# A nanobody interface with a bacterial helix-turn-helix regulator

Target, a bacterial helix-turn-helix transcriptional regulator: MARINAKALHEQAMRDDPEYRREYEALEEEYNLVEAMLDARQQAGLTQAQVAERMGVKQPVVAKMEGGKSNVSLDTLKRYAKATGTKIKVEFTRV

Starting nanobody, numbered sequentially along the chain: DVQLQASGGGSVQAGGSLRLSCVASQNISDFIAMGWYRQVPGSQRERVALIRGDRILYAGSVEGRFTISRDNAKNSIYLQMNNLKPEDSAVYYCRAQSSNAYWGQGTQVTVSS

Structure prediction before any mutation:
Amino acid sequence: MARINAKALHEQAMRDDPEYRREYEALEEEYNLVEAMLDARQQAGLTQAQVAERMGVKQPVVAKMEGGKSNVSLDTLKRYAKATGTKIKVEFTRV
Amino acid sequence: DVQLQASGGGSVQAGGSLRLSCVASQNISDFIAMGWYRQVPGSQRERVALIRGDRILYAGSVEGRFTISRDNAKNSIYLQMNNLKPEDSAVYYCRAQSSNAYWGQGTQVTVSS
Repeated sequence: MARINAKALHEQAMRDDPEYRREYEALEEEYNLVEAMLDARQQAGLTQAQVAERMGVKQPVVAKMEGGKSNVSLDTLKRYAKATGTKIKVEFTRV
Repeated sequence: DVQLQASGGGSVQAGGSLRLSCVASQNISDFIAMGWYRQVPGSQRERVALIRGDRILYAGSVEGRFTISRDNAKNSIYLQMNNLKPEDSAVYYCRAQSSNAYWGQGTQVTVSS
């Protein structure tokens, strides 16, 4: 499917719509987190079910976390890190 | 397992264009996300463009110059790269995500001044 105008619509919204821009920039941070979580599990050689078992939750909970469709608390992230043999490091960078 | 085959790299002069293609071994509608990443030796891989659902994300350094697209019928995503600059030189990788992440082999893009 060709999306000839999608780029132009995006660029216009970034210029003209502060709410679109805010949501777009928040999406980048969401994907950074999701990618880091998935990388941690895969490097540990674990399935979603195995991580869920270690966390004391059902597999769909882990699948939802890794799909970026849930609000993940810091406490939940710490438990995920423990389950995958990793630690969380957080940096705030100046804008 | 999922296989991703990236192609379309090459050498061009600054200001030129290239189009990268990535063909998946399964229906790409099954992936949560697909995207293009690039890596210069000695640096971390950088996300360049990503499609997830109806949303598209670009790195700021390529905004306005690169366009990611998807063709479900061909199980492919593309990266149209216009107005290329020497700093765009890198190995480009496609990535797909379902329950796991999968990476294609890289394709080299070299932009000379």

All structures and changes in binding described here are computed predictions, not measurements.

## CDR3, CDR1 and CDR2

Step 1 changes the binder's serine 99 to alanine, which is predicted to weaken binding. Both residues hydrogen-bond to target Arg41 through their backbone. Binder Arg47 loses a hydrogen bond to the backbone of target Glu28, but nothing local explains the result. The starting design remains the template.

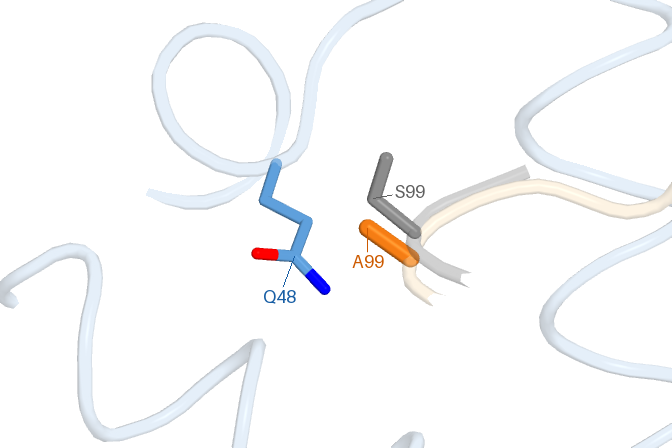
Serine 99 to alanine near target Gln48, with the old side chain gray, the new one orange and target residues blue. The close-ups each come from a single predicted structure, whose polar contacts are dashed; some don't hold up in repeat predictions, and the text doesn't count them.

In step 2, modeling isoleucine 32 to phenylalanine with arginine 55 to isoleucine greatly destabilizes the complex. In the template, Ile32 grazes target Gly67 and Arg55 rests against target Leu27. The variant has no reliable pose, so its contacts cannot be read, and it is discarded.

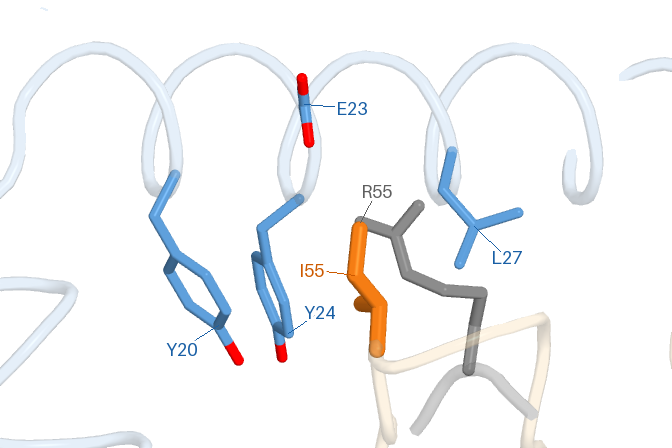
Arginine 55 to isoleucine, with target Tyr20, Glu23, Tyr24 and Leu27.

Step 3 combines arginine 55 to glutamine with isoleucine 56 to threonine, and predicted binding holds about steady. Gln55 still lies against target Leu27, and Thr56, like isoleucine, only brushes target Tyr24. These preserved contacts may explain the tolerance. The template stays.

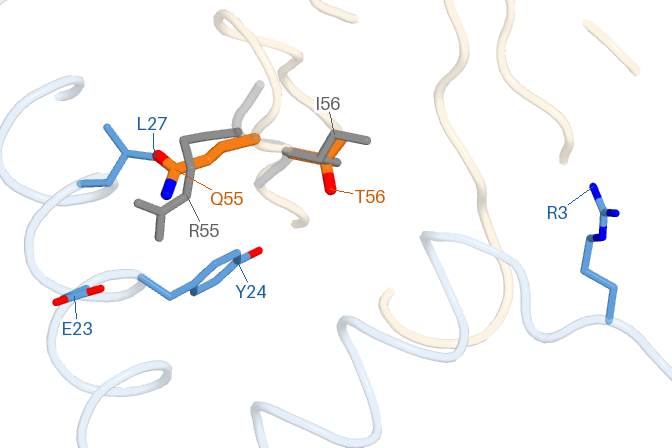
Arginine 55 to glutamine and isoleucine 56 to threonine, with target Arg3, Glu23, Tyr24 and Leu27.

## CDR2 along the target's Tyr24–Tyr31 surface

In step 4, leucine 57 to phenylalanine yields a tighter predicted binder. In CDR2, Leu57 contacts target Tyr24 and Glu28, and Phe57 extends this to target Leu27 and Tyr31. The broader ring probably covers more of this largely hydrophobic helical surface. The variant becomes the template.

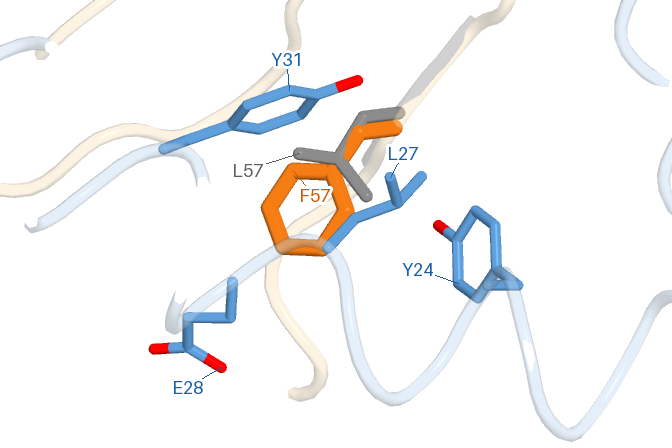
Leucine 57 to phenylalanine, with target Tyr24, Leu27, Glu28 and Tyr31.

Step 5, phenylalanine 57 to histidine with arginine 95 to histidine, is highly unfavorable for predicted binding. No dependable pose emerges. Histidine is more polar than Phe57 and shorter than Arg95, which lies against target Glu35, so either replacement could be responsible. Neither is kept.

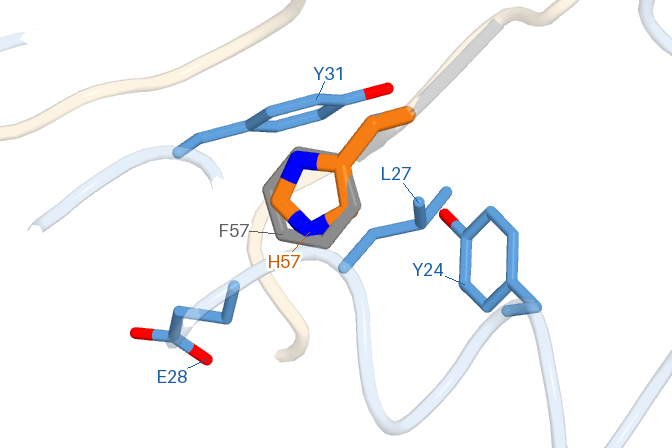
Phenylalanine 57 to histidine, laid onto the template's pose, with target Tyr24, Leu27, Glu28 and Tyr31.

In step 6, the variant with arginine 55 to lysine and serine 99 to aspartate shows much poorer predicted binding. Lys55 keeps the contact with target Leu27 but lacks the salt bridge that Arg55 makes to target Glu23 in this template. Asp99 retains the backbone bond to target Arg41. The effects cannot be separated, and the pair is dropped.

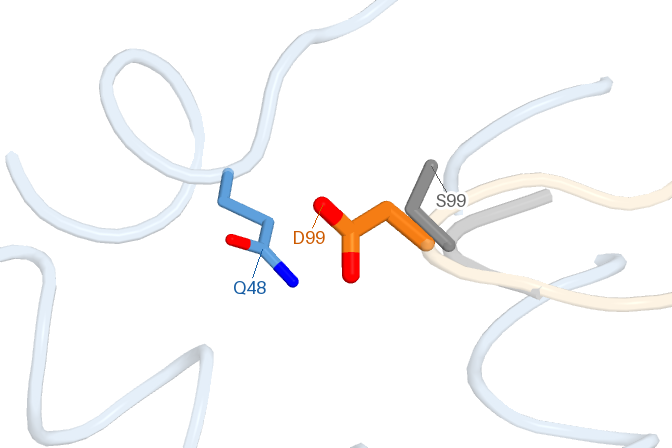
Serine 99 to aspartate, with target Gln48.

## CDR1 and CDR3 near the target's Leu38 and Gly67

Step 7 tests isoleucine 32 to phenylalanine alone, and on this prediction it would make binding much weaker. The light touch on target Gly67 gives way to no persistent contact, suggesting that the ring fits poorly or disturbs CDR1. This replacement could by itself account for step 2. Ile32 stays.

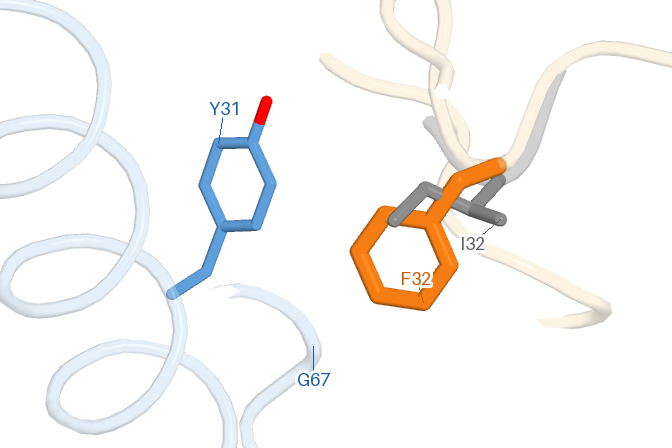
Isoleucine 32 to phenylalanine, with target Tyr31 and Gly67.

In step 8, modeling leucine 50 to phenylalanine with alanine 101 to glycine strongly destabilizes the complex. Phe50 adds target Leu27 to the existing contact with target Tyr31, and Gly101 keeps the backbone bond to target Gln42. These contacts do not explain the loss, although crowding in CDR2 or a floppier CDR3 might. Both are discarded.

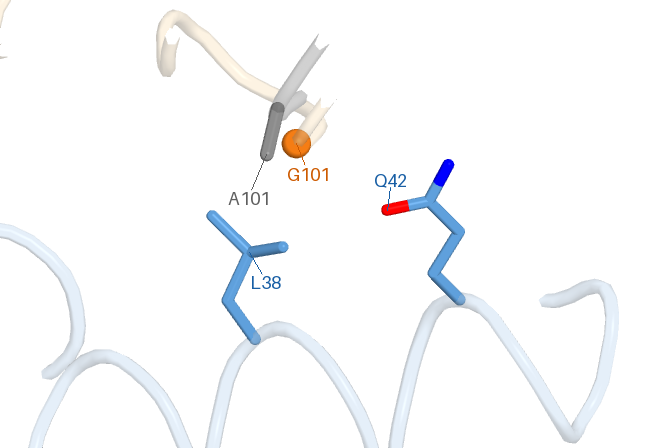
Alanine 101 to glycine, with target Leu38 and Gln42.

Step 9 changes glutamine 97 to aspartate, and predicted binding deteriorates against the template. Asp97, in CDR3, preserves the packing against target Leu38 and adds a hydrogen bond to target Tyr31, while binder Phe57 loses touch with that tyrosine. The new bond may not offset the cost of partly burying a charge in this setting. The template is unchanged.

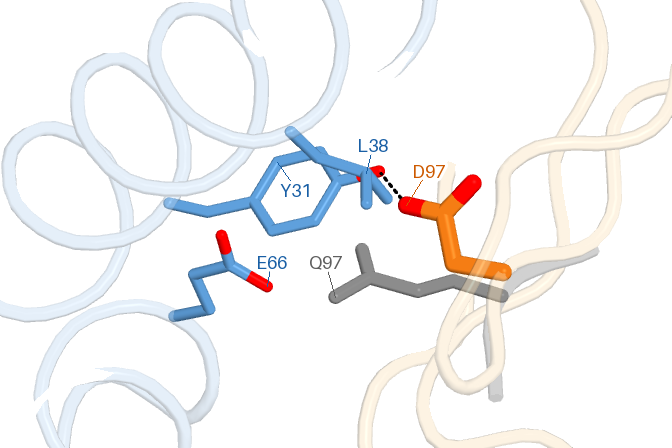
Glutamine 97 to aspartate, with target Tyr31, Leu38 and Glu66.

## CDR2 near the target's Glu23 and Tyr24

In step 10, arginine 55 to threonine with tyrosine 58 to arginine yields a much looser predicted binder. Thr55 contacts target Tyr24 in place of target Glu23 and Leu27. Arg58 loses the backbone bond to target Tyr24 and only skims that residue and target Lys7 and His10. Either loss could matter, and the pair is not kept.

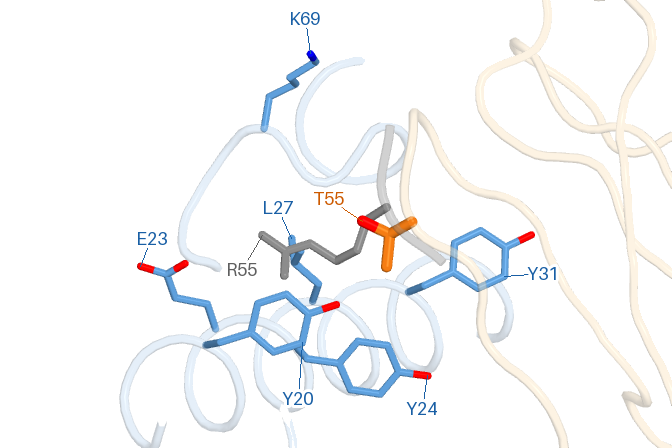
Arginine 55 to threonine, with target residues including Tyr20, Glu23, Tyr24 and Leu27.

Step 11, arginine 55 to glycine with tyrosine 58 to lysine, is strongly unfavorable for predicted binding. Gly55 has no side chain to reach target Glu23 or Leu27 and makes no lasting contact. Lys58 keeps the backbone bond to target Tyr24, so that bond is not enough to sustain the interface. The template stays.

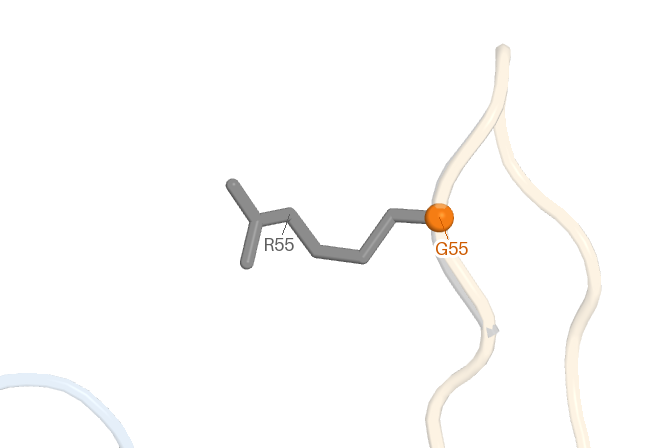
Arginine 55 to glycine, with the old binder laid onto the new pose and no target residue close enough to draw.

In step 12, the arginine 55 to leucine variant shows poorer predicted binding and is set aside. Leucine preserves the packing against target Leu27 but cannot pair with target Glu23. Alongside the tolerated glutamine of step 3, on an earlier template, this suggests that a long side chain with a polar tip suits the position.

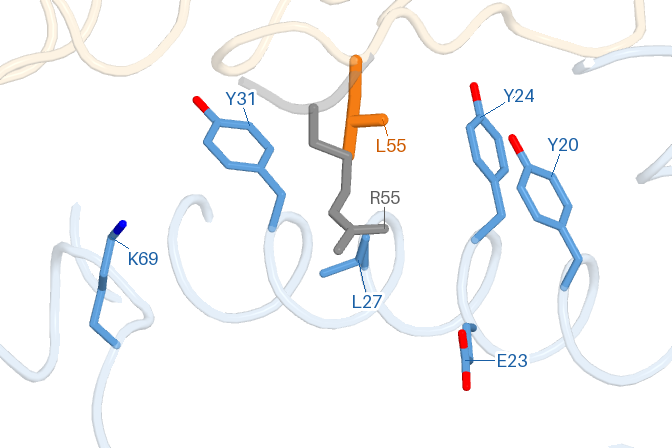
Arginine 55 to leucine, with target residues including Tyr20, Glu23, Tyr24 and Leu27.

Step 13 pairs tyrosine 58 to glutamine with serine 99 to arginine, which would make predicted binding far weaker. The original residues form backbone bonds to target Tyr24 and Arg41, respectively. The variant's pose is too uncertain to show what becomes of them, and it is discarded.

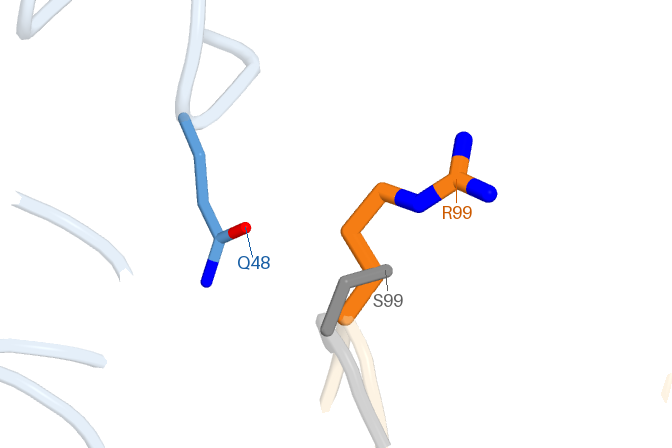
Serine 99 to arginine, laid onto the template's pose, with target Gln48.

## CDR2 and CDR3 around the target's Tyr31 and Arg41

In step 14, modeling arginine 52 to lysine with isoleucine 56 to serine greatly destabilizes the complex. Arg52 lies against target Tyr31 and hydrogen-bonds to the backbone of target Gly67, whereas Lys52 only grazes the tyrosine. Ser56 gains a backbone bond to target Tyr24 as binder Tyr58 loses its own. Losing arginine's flat guanidinium group may contribute, though this is not tested alone. Neither replacement is kept.

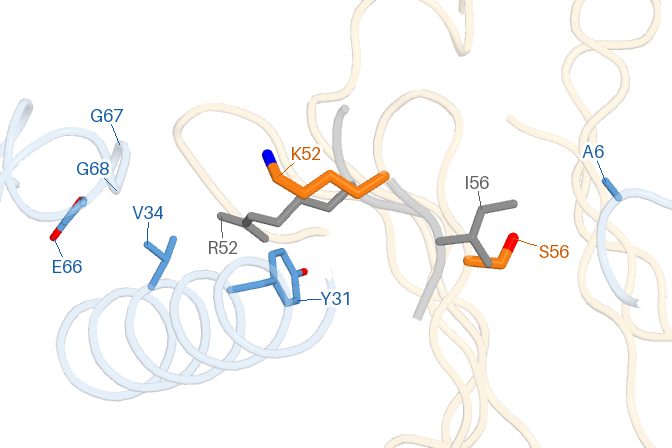
Arginine 52 to lysine and isoleucine 56 to serine, with target residues including Ala6, Tyr31 and Gly67.

Step 15 changes serine 99 to threonine, and predicted binding deteriorates sharply. Thr99 keeps the backbone bond to target Arg41 and adds packing against target Gln48. The contacts offer no clear cause, though a branch so near the backbone may strain CDR3. The template stays.

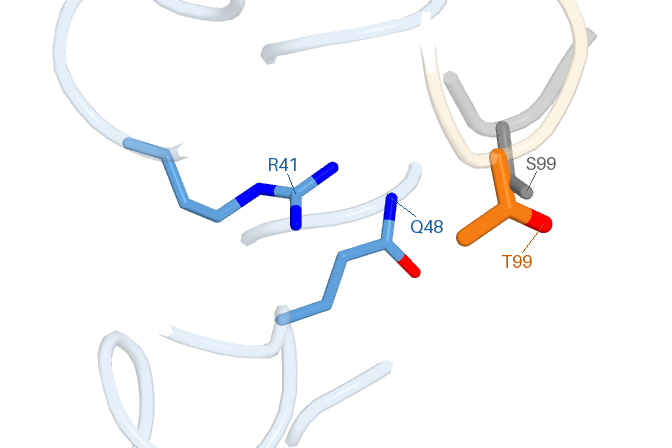
Serine 99 to threonine, with target Arg41 and Gln48.

In step 16, isoleucine 32 to tyrosine with isoleucine 56 to tyrosine yields a far looser predicted binder. Tyr56 reaches target Ala6 and forms a backbone bond to target Tyr24, but Tyr32 finds no stable partner. The resemblance to step 7 points toward the ring at position 32, without clearing Tyr56. Both are dropped.

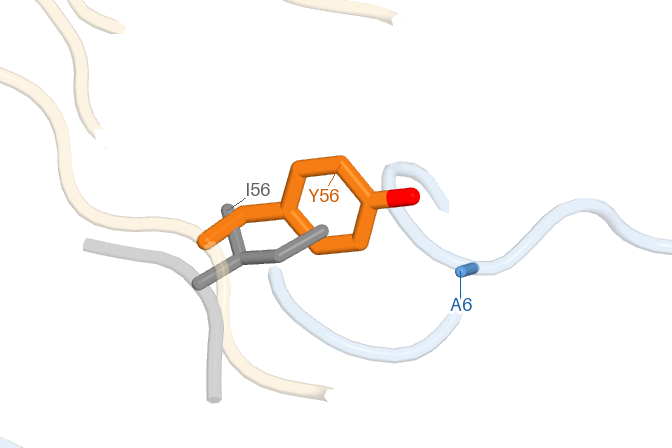
Isoleucine 56 to tyrosine, with target Ala6.

Step 17, arginine 52 to tyrosine with serine 99 to asparagine, is favorable for predicted binding. Tyr52 gives up the bond to target Gly67 but packs against target Leu27, Glu30 and Tyr31 and hydrogen-bonds to that glutamate. Asn99 keeps the backbone bond to target Arg41. The wider packing is a plausible cause, although neither replacement is isolated. Binder Phe57 leaves target Tyr31 here too, so that contact appears dispensable. The variant becomes the template.

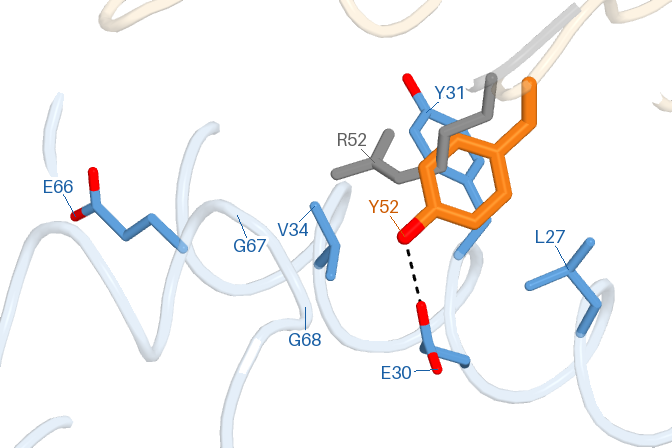
Arginine 52 to tyrosine, with target residues including Leu27, Glu30, Tyr31 and Gly67.

In step 18, the variant with isoleucine 56 to methionine and glutamine 97 to aspartate shows better predicted binding and is carried forward. Met56 retains the backbone bond to target Tyr24 that Ile56 makes in this template. Asp97 keeps glutamine's hydrogen bond to target Tyr31 and contact with target Leu38, but no longer packs against the tyrosine. The contacts do not explain the gain. Since Asp97 was unfavorable in step 9, either Met56 outweighs it or the altered surroundings suit it better.

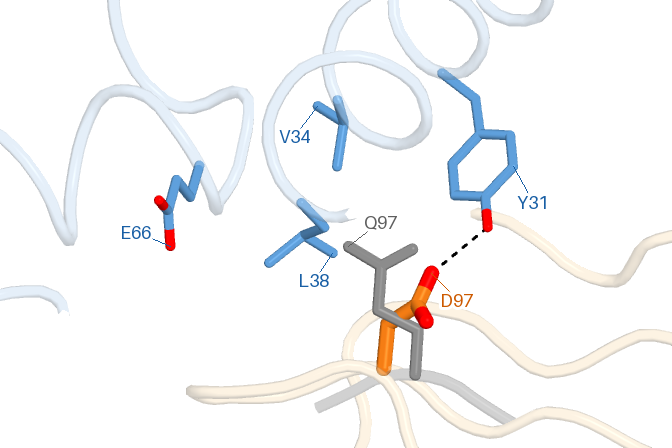
Glutamine 97 to aspartate, with target Tyr31, Val34, Leu38 and Glu66.

## The whole interface

The best design carries Tyr52, Met56, Phe57, Asp97 and Asn99. It has a confidently modeled interface and is predicted to bind far better than the starting nanobody.

Final sequence: DVQLQASGGGSVQAGGSLRLSCVASQNISDFIAMGWYRQVPGSQRERVALIYGDRMFYAGSVEGRFTISRDNAKNSIYLQMNNLKPEDSAVYYCRADSNNAYWGQGTQVTVSS

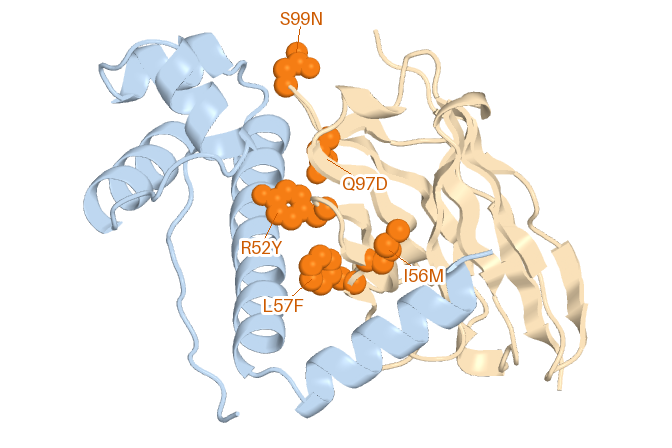
The final complex, with the target pale blue, the binder pale orange and side chains that differ from the start as orange spheres.

The predictions favor aromatic coverage of the target's Tyr24, Leu27 and Tyr31. Binder Phe57 has the clearest support, with Tyr52 adding packing and a hydrogen bond to target Glu30. Binder Ala33 and Leu50 also meet target Tyr31, while the long Arg55 lies along target Tyr20, Tyr24 and Leu27.

The target's acidic residues are met by basic and polar side chains. Framework Arg47 pairs with target Glu28 and Glu35, Tyr37 hydrogen-bonds to target Glu35, and CDR3 Arg95 pairs with target Asp39, although none is varied alone. Binder residues 99 to 101 hydrogen-bond to target Arg41 and Gln42, largely through their backbone. Met56, Asp97 and Asn99 are supported only in combination.

The predictions argue against an aromatic ring at binder position 32, leucine at 55, and alanine or threonine at 99. Every variant that replaces Tyr58 also fares badly, though always alongside another replacement. Added contacts alone are a poor guide, as several variants gain them while losing predicted affinity.